# Side-chain changes in a minibinder for a streptococcal MarR regulator

A protein surface that mixes charged and nonpolar groups poses a chemical problem: a binder must cover the nonpolar ones while replacing the hydrogen bonds that polar groups lose on leaving water. The target here was a MarR family winged helix-turn-helix transcriptional regulator from Streptococcus, and the binder was a two-helix protein of 64 residues. All structures and binding effects described here were computed predictions, not measurements.

Target sequence: MTETAISILIKRASLAFDKQANEQLVRIGLTNSQYKILKFLYRQPSLSVTQRMIEQHFDMSNPTVTGILQNLEKNDFIYRQTNPKDARSKVIGLSQKTLDMTDELLALGAAIDQELTKNLSSSDKENLKHLLQQLLGDSPC

Starting binder: QSEMEKWLNQEYEKNSKKAKKLEAKAAKSDSKKEKKSLRKQIYDLIQEMRRIALGLHFAKNDYN

Folding the sequences together gives this model.
């Protein structure tokens, strides 16, 4: 009888995470690509992001990013305005609708985490987190 | 990624300090019009701080 390797269990857990993330995104009306771009915008200074920066960060083609941004704008997740540093380009901002979703976006991560760890006690969750940090070589903070 | 978290934390603290200064100014003001204007500025700073906090959450918990 062969035991499943820890590395295979980690890979399976990663795939389970992806499945849960997708299910939660569908519930709030976002694709994975849209969510990635919104997260990127949240991490950047307000009104500092151009389409080219998104293309370069995600290694995506211009037509691909254009389509995603058009859909985000159509659904009022983002807006675009003239770049104050260069009137020939536009910068991308988060809409008020998106900013009003802050609690929902935070809850998405918690919902994924809760579902993945639902069969674990609180102490087992803390032990697992600690062991994963050791495995990855992460230091606290 | 670590540099972005550092930048976001610095921006959060910058907005927090500015909001505290404006709160103190509003408390000392005898003008209702000035108080209203200062309270709007404080509100805008707090909203930016909330946005930055979510950005910090994503920077720490970004899995893709």

Each variant was made from and compared with the parent sequence, the best design up to that point. Mutations were always in the binder. The starting design had no reliably placed pose, so its residues had no assignable contacts.

## The two helices and the C-terminal tail

The first variant changed tryptophan 7 to glutamine, arginine 51 to lysine and tyrosine 63 to proline. In comparison to the parent sequence, it showed essentially no change in predicted affinity. Its placement remained uncertain, and it was not kept.

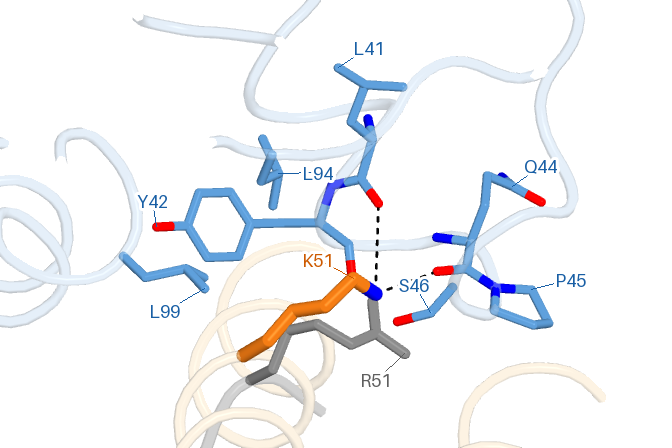
Arginine 51 to lysine near target Tyr42, Leu94 and Leu99, with the old side chain gray, the new one orange and target residues blue. The close-ups each come from a single predicted structure, whose polar contacts are dashed; the text follows the consensus of the predictions, so the two can differ.

The next combined leucine 8 to glutamine, glutamate 48 to threonine, arginine 51 to methionine and tyrosine 63 to glutamate. Predicted affinity went down. With neither design reliably docked, contacts could not explain the loss.

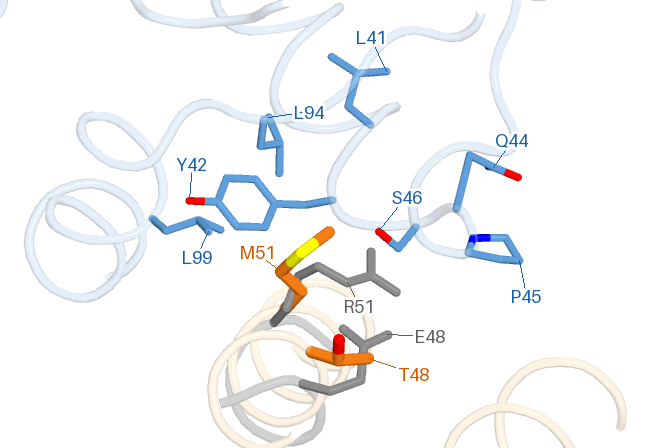
Arginine 51 to methionine and glutamate 48 to threonine, with target Tyr42, Leu94 and Leu99.

Glutamate 13 to alanine removed a charge from the first helix. The computed verdict was no real difference. No definite pose emerged, and the parent sequence stayed.

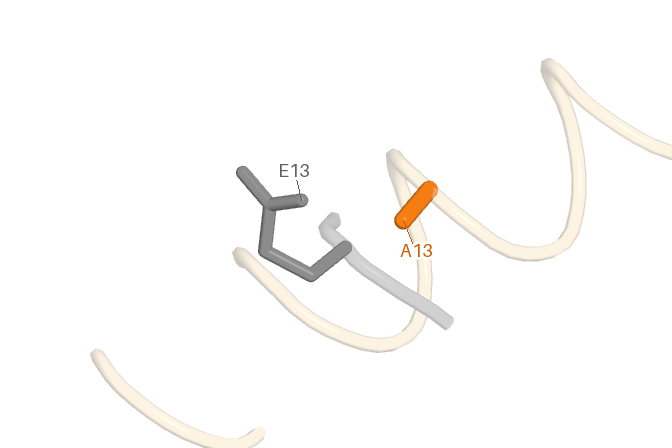
Glutamate 13 to alanine, with no target residue near enough to draw.

Tyrosine 43 to arginine and glutamate 48 to leucine came together with two tail mutations, tyrosine 63 to proline and asparagine 64 to aspartate. This binder was predicted to bind better and became the parent sequence. It now had a defined pose: the backbone of Pro63 hydrogen-bonded to target Arg43, and Asp64 lay at the edge of target Arg43, His57 and Phe58. Binder Arg43 and Leu48 made no consistent contact. An acidic tail plausibly suited the target's arginine, but no single mutation could be credited.

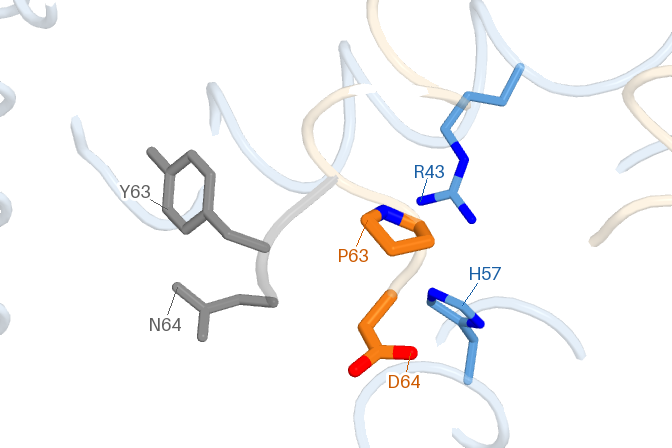
Asparagine 64 to aspartate and tyrosine 63 to proline beside target Arg43 and His57, with the old binder laid onto the new pose.

## The face of the second helix

Aspartate 44 to histidine was paired with phenylalanine 58 to tryptophan. Asp44 had no stable partner, while Phe58 rested against target Lys39, Tyr42 and Arg43. Relative to the parent sequence, the variant gained predicted affinity and was carried forward. Trp58 kept those partners and reached target Tyr35 and Leu105, His44 grazed target Gln96, and binder Gln47 settled against target Leu99. The larger ring probably covered more nonpolar surface, although its effect was not isolated.

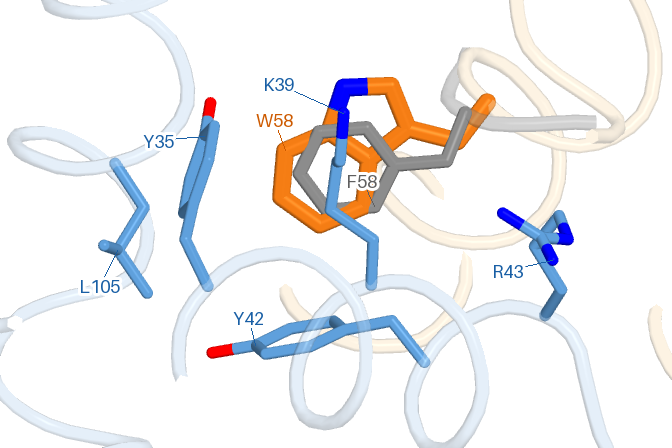
Phenylalanine 58 to tryptophan among target Tyr35, Lys39, Tyr42, Arg43 and Leu105.

Histidine 57 to tyrosine replaced a binder ring that lay against target Leu106. Predicted affinity stayed flat, and the mutation was not kept. Tyrosine met the same leucine, suggesting that either ring sufficed.

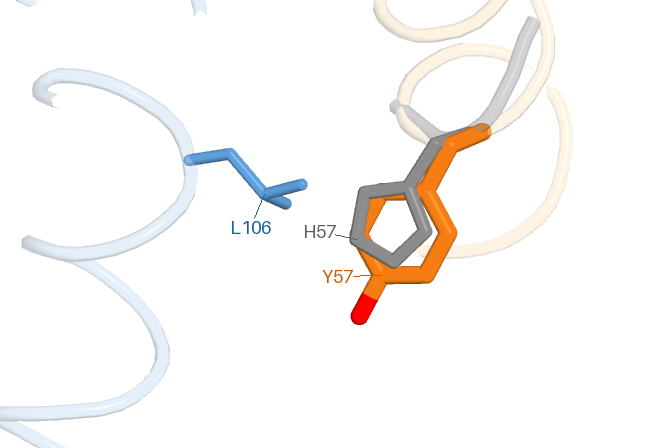
Histidine 57 to tyrosine beside target Leu106.

## The target loop and its flanking surfaces

Glutamate 11 to tyrosine altered a residue that hydrogen-bonded to target Ser46. The prediction was far worse, and the binder no longer docked reliably. This single mutation suggested that a bulky phenol could not replace a carboxylate as the serine's partner.

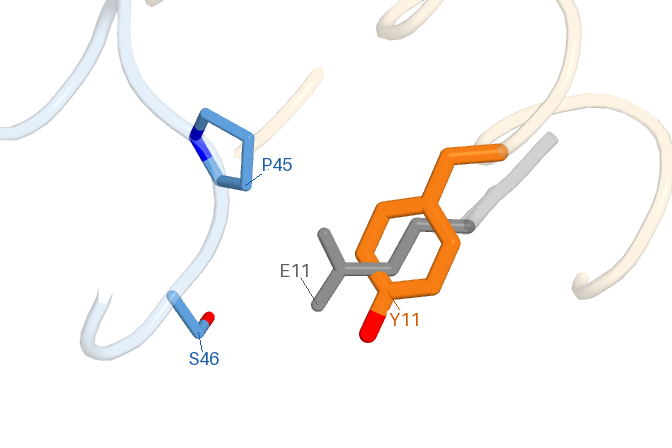
Glutamate 11 to tyrosine near target Pro45 and Ser46.

The next variant changed methionine 4 to valine, glutamine 47 to glycine and arginine 51 to lysine. Met4 had packed against target Gln44 and Pro45, and Gln47 had hydrogen-bonded to target Gln96 and Asp100 while touching Leu99. Arg51 had lain across target Tyr42, Leu94 and Leu99, bonding to the backbone of Leu41, Tyr42 and Gln44.

The binder ended up with better predicted binding and became the parent sequence. Lys51 retained all of the arginine's partners except Leu41, while Val4 and Gly47 made only glancing contacts. Binder Leu8 shifted from target Arg43 to Pro45, Glu11 packed against target Ser46, His44 hydrogen-bonded to target Gln96, and Ala59 drew back from target Arg43. The smaller side chains may have let the helices reseat.

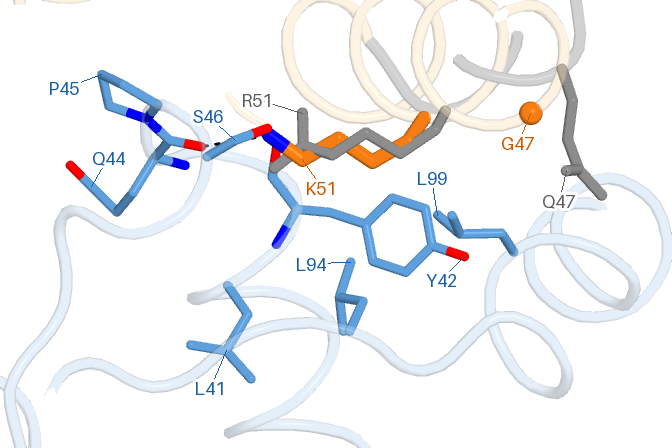
Arginine 51 to lysine and glutamine 47 to glycine, with target Tyr42, Gln44, Leu94 and Leu99.

Histidine 44 to glutamine, histidine 57 to tyrosine, tryptophan 58 to arginine and alanine 59 to isoleucine were then combined. His44 had bonded to target Gln96, and Trp58 had covered target Lys39, Tyr42, Arg43 and Leu105. Binder His57 and Ala59 had only brushed target Leu106 and Arg43, respectively. Compared with the parent sequence, the variant showed a large loss of predicted affinity and had no dependable pose. Arg58 was a likely cause, since it exchanged a broad ring for a positive charge near two basic target residues.

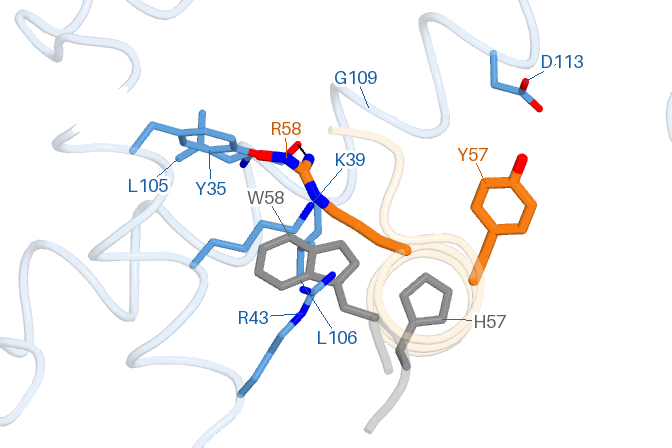
Tryptophan 58 to arginine and histidine 57 to tyrosine, with target Lys39, Arg43, Leu105 and Leu106.

Another variant carried tryptophan 7 to valine, lysine 51 to phenylalanine, lysine 60 to isoleucine and aspartate 64 to valine. Trp7 had packed against target Pro45, Lys51 had bonded to the backbone of target Tyr42 and Gln44, and Asp64 had formed a salt bridge with target Arg43. Lys60 had no regular partner. Predicted affinity fell sharply, and the pose became uncertain. Neither Phe51 nor Val64 could reproduce the polar side-chain contacts, which may explain the loss.

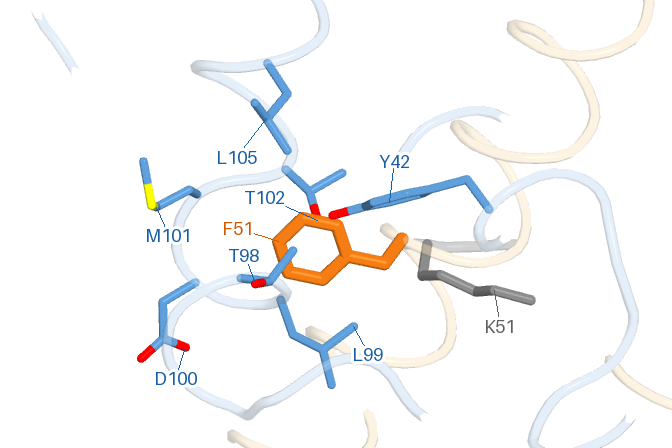
Lysine 51 to phenylalanine near target Tyr42, Leu99 and Thr102, with the variant laid onto the earlier pose.

Arginine 43 to glutamine changed a binder residue that by now formed a salt bridge with target Asp100. The computed result was worse. Gln43 found no lasting partner, presumably because it was shorter and uncharged.

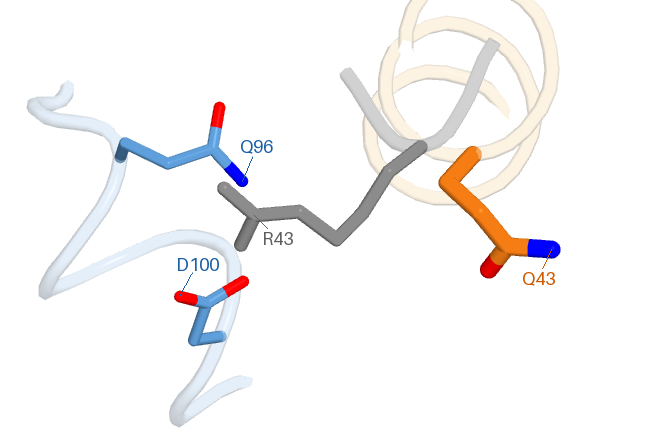
Arginine 43 to glutamine near target Gln96 and Asp100.

Valine 4 to lysine and leucine 8 to tyrosine were joined by glycine 47 to tryptophan and leucine 48 to asparagine. Val4 had skimmed target Arg43, Gln44 and Pro45, and Leu8 had packed against Pro45. Gly47 had grazed target Leu99, on which Leu48 rested. This binder was expected to bind far worse and could not be placed reliably. Crowding by the larger rings, charge repulsion and lost nonpolar contact were all possible causes.

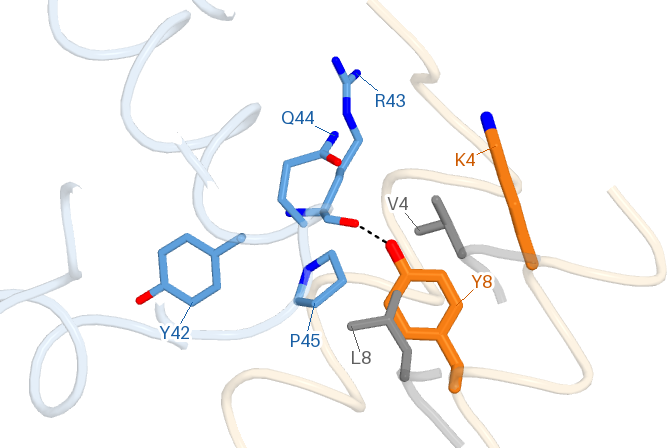
Leucine 8 to tyrosine and valine 4 to lysine beside target Arg43, Gln44 and Pro45.

Tryptophan 7 to methionine replaced a ring lying on target Pro45. Against the parent sequence, the variant showed a gain in predicted affinity and was adopted. Met7 packed against the same proline, while binder Pro63 lost its backbone bond to target Arg43. A flexible chain may have fitted better, but the contacts did not explain the gain.

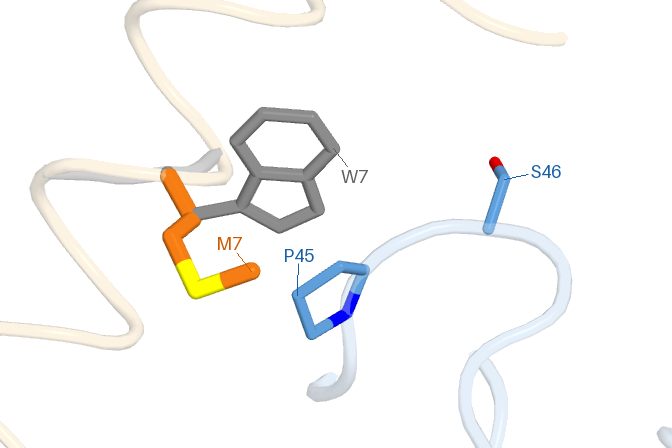
Tryptophan 7 to methionine beside target Pro45 and Ser46.

## Charged and nonpolar contacts across both helices

The next variant changed valine 4 to arginine, glutamine 10 to alanine, arginine 43 to lysine and tryptophan 58 to tyrosine. Val4 had bordered target Arg43, Gln44 and Pro45, and Gln10 had no steady partner. Binder Arg43 had paired with target Asp100, and Trp58 had spanned target Lys39, Tyr42, Arg43 and Leu105.

Predicted affinity dropped steeply. Arg4 sat close to the like charge of target Arg43, Lys43 failed to keep the salt bridge, and Tyr58 no longer reached target Leu105. Ala10 made no consistent contact. These defects apparently outweighed a new backbone hydrogen bond from binder Asp62 to target Arg43.

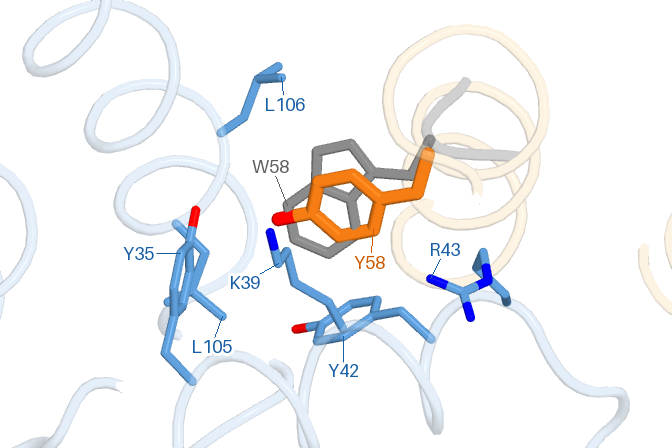
Tryptophan 58 to tyrosine with target Lys39, Tyr42, Arg43 and Leu105.

Methionine 7 to alanine and leucine 48 to aspartate altered residues resting on target Pro45 and Leu99, respectively. The computed verdict was much worse. Ala7 still touched the proline, but Asp48 hardly met the leucine, and binder Arg43 and His44 lost their bonds to target Asp100 and Gln96. New contacts from binder Val4 to target Gln44, and from Leu8 and Asp62 to target Arg43, did not compensate. A carboxylate was probably a poor neighbor for leucine, though the two mutations were not separated.

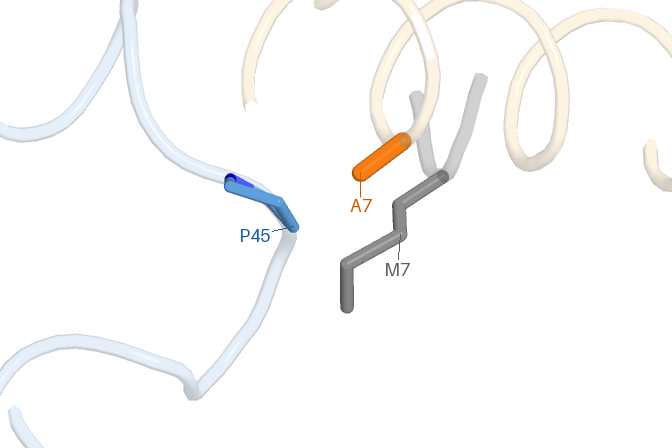
Methionine 7 to alanine beside target Pro45.

Lysine 51 to valine was combined with aspartate 62 to phenylalanine and aspartate 64 to glutamate. Lys51 had bonded to the target backbone and lain across Tyr42, Leu94 and Leu99. Asp62 had paired with target Lys39, and Asp64 with target Arg43 and His57. The binder ended up far weaker in the prediction, without a settled pose. Glu64 preserved its charge, so the lost amine at 51 and carboxylate at 62 were the likelier causes.

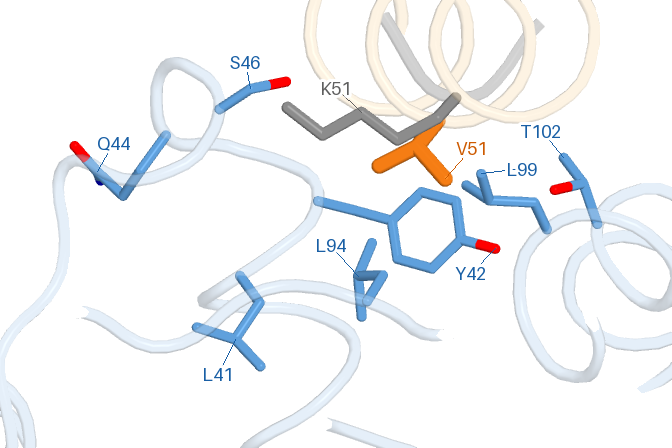
Lysine 51 to valine near target Tyr42, Leu94 and Leu99, with the variant laid onto the earlier pose.

Glutamate 11 to lysine, arginine 43 to isoleucine and arginine 50 to glutamate followed. Glu11 had bonded to both the side chain and backbone of target Ser46, while the arginines had formed salt bridges with target Asp100 and Asp103, respectively. In comparison to the parent sequence, the variant lost much of its predicted affinity, and its placement became unreliable. Reversing two charges and removing another probably disrupted all three pairings.

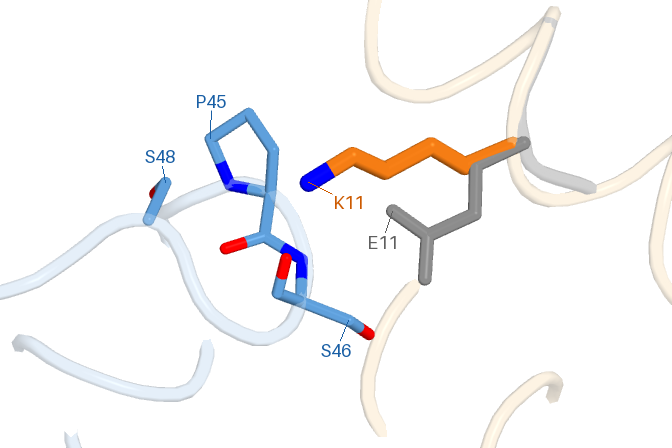
Glutamate 11 to lysine near target Pro45, Ser46 and Ser48, with the variant laid onto the earlier pose.

Glutamine 1 to asparagine, leucine 8 to alanine and lysine 51 to leucine came together. Gln1 had no stable partner, Leu8 had packed against target Pro45, and Lys51 had bonded to the backbone of target Tyr42 and Gln44. Predicted affinity went far down, with no trustworthy pose. As with phenylalanine and valine, a side chain unable to donate hydrogen bonds at 51 accompanied the loss, although shortening Leu8 may also have contributed.

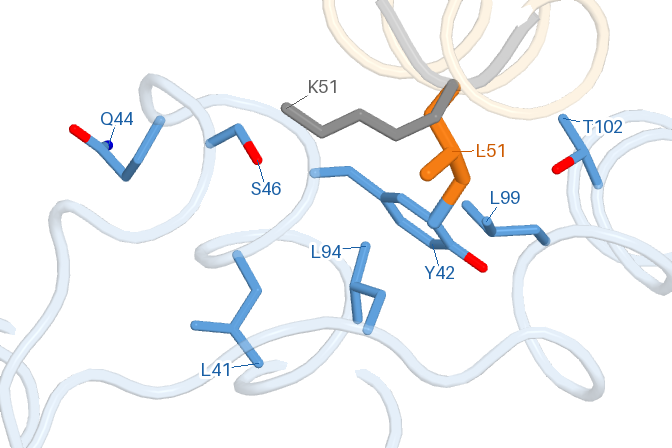
Lysine 51 to leucine with target Tyr42, Gln44, Leu94 and Leu99.

Leucine 45 to alanine, alanine 59 to isoleucine and asparagine 61 to tyrosine changed the second helix. Of the old residues, only Ala59 had reached the target, lightly touching Arg43. The computed result was better, and the variant was retained. Ile59 packed against that arginine, and the backbone of binder Asp62 hydrogen-bonded to it, while Ala45 and Tyr61 had no steady partners. The added packing was a plausible cause but was not isolated. Its appearance here also suggested that Ile59 had not driven the earlier loss seen alongside Arg58.

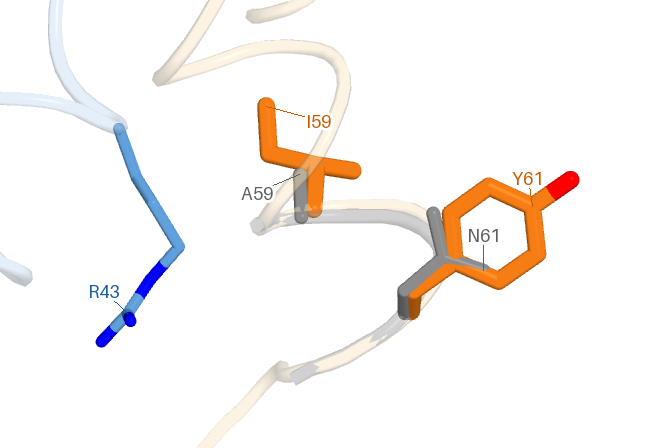
Alanine 59 to isoleucine and asparagine 61 to tyrosine, with target Arg43.

## The complete interface

That variant was the best design overall, with a confidently modelled interface and far better predicted binding than the start.

Final binder: QSEVEKMLNQEYEKNSKKAKKLEAKAAKSDSKKEKKSLRKQIRHAIGLMRKIALGLHWIKYDPD

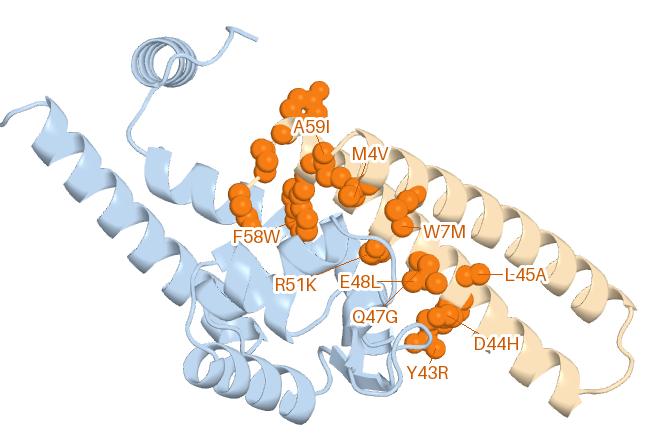
The final complex, with the target pale blue, the binder pale orange and side chains that differ from the start shown as orange spheres.

The predictions favored nonpolar side chains along the middle of the interface: binder Met7 and Leu8 on target Pro45, Leu48 on target Leu99, and Leu54 on target Tyr42, Thr102 and Leu106. A broad ring, Trp58, spanned target Lys39, Tyr42, Arg43 and Leu105, with Ile59 also on Arg43. Position 51 suited a long hydrogen-bond donor such as lysine, which lay across target Tyr42, Leu94 and Leu99 and reached the backbone of Gln44.

Around these, the predictions favored matched polar groups: binder Glu11 for target Ser46, Arg43 for target Asp100, His44 for target Gln96, and the tail's Asp62 and Asp64 for target Lys39, Arg43 and His57. Single mutations supported the choices at 7, 11 and 43, while the others rested on contacts and combined mutations. On that evidence, the predictions disfavored positive charge at 4 or 58, polar replacements for Leu48, nonpolar residues at 51, and loss of the charges at 11, 43 or in the tail.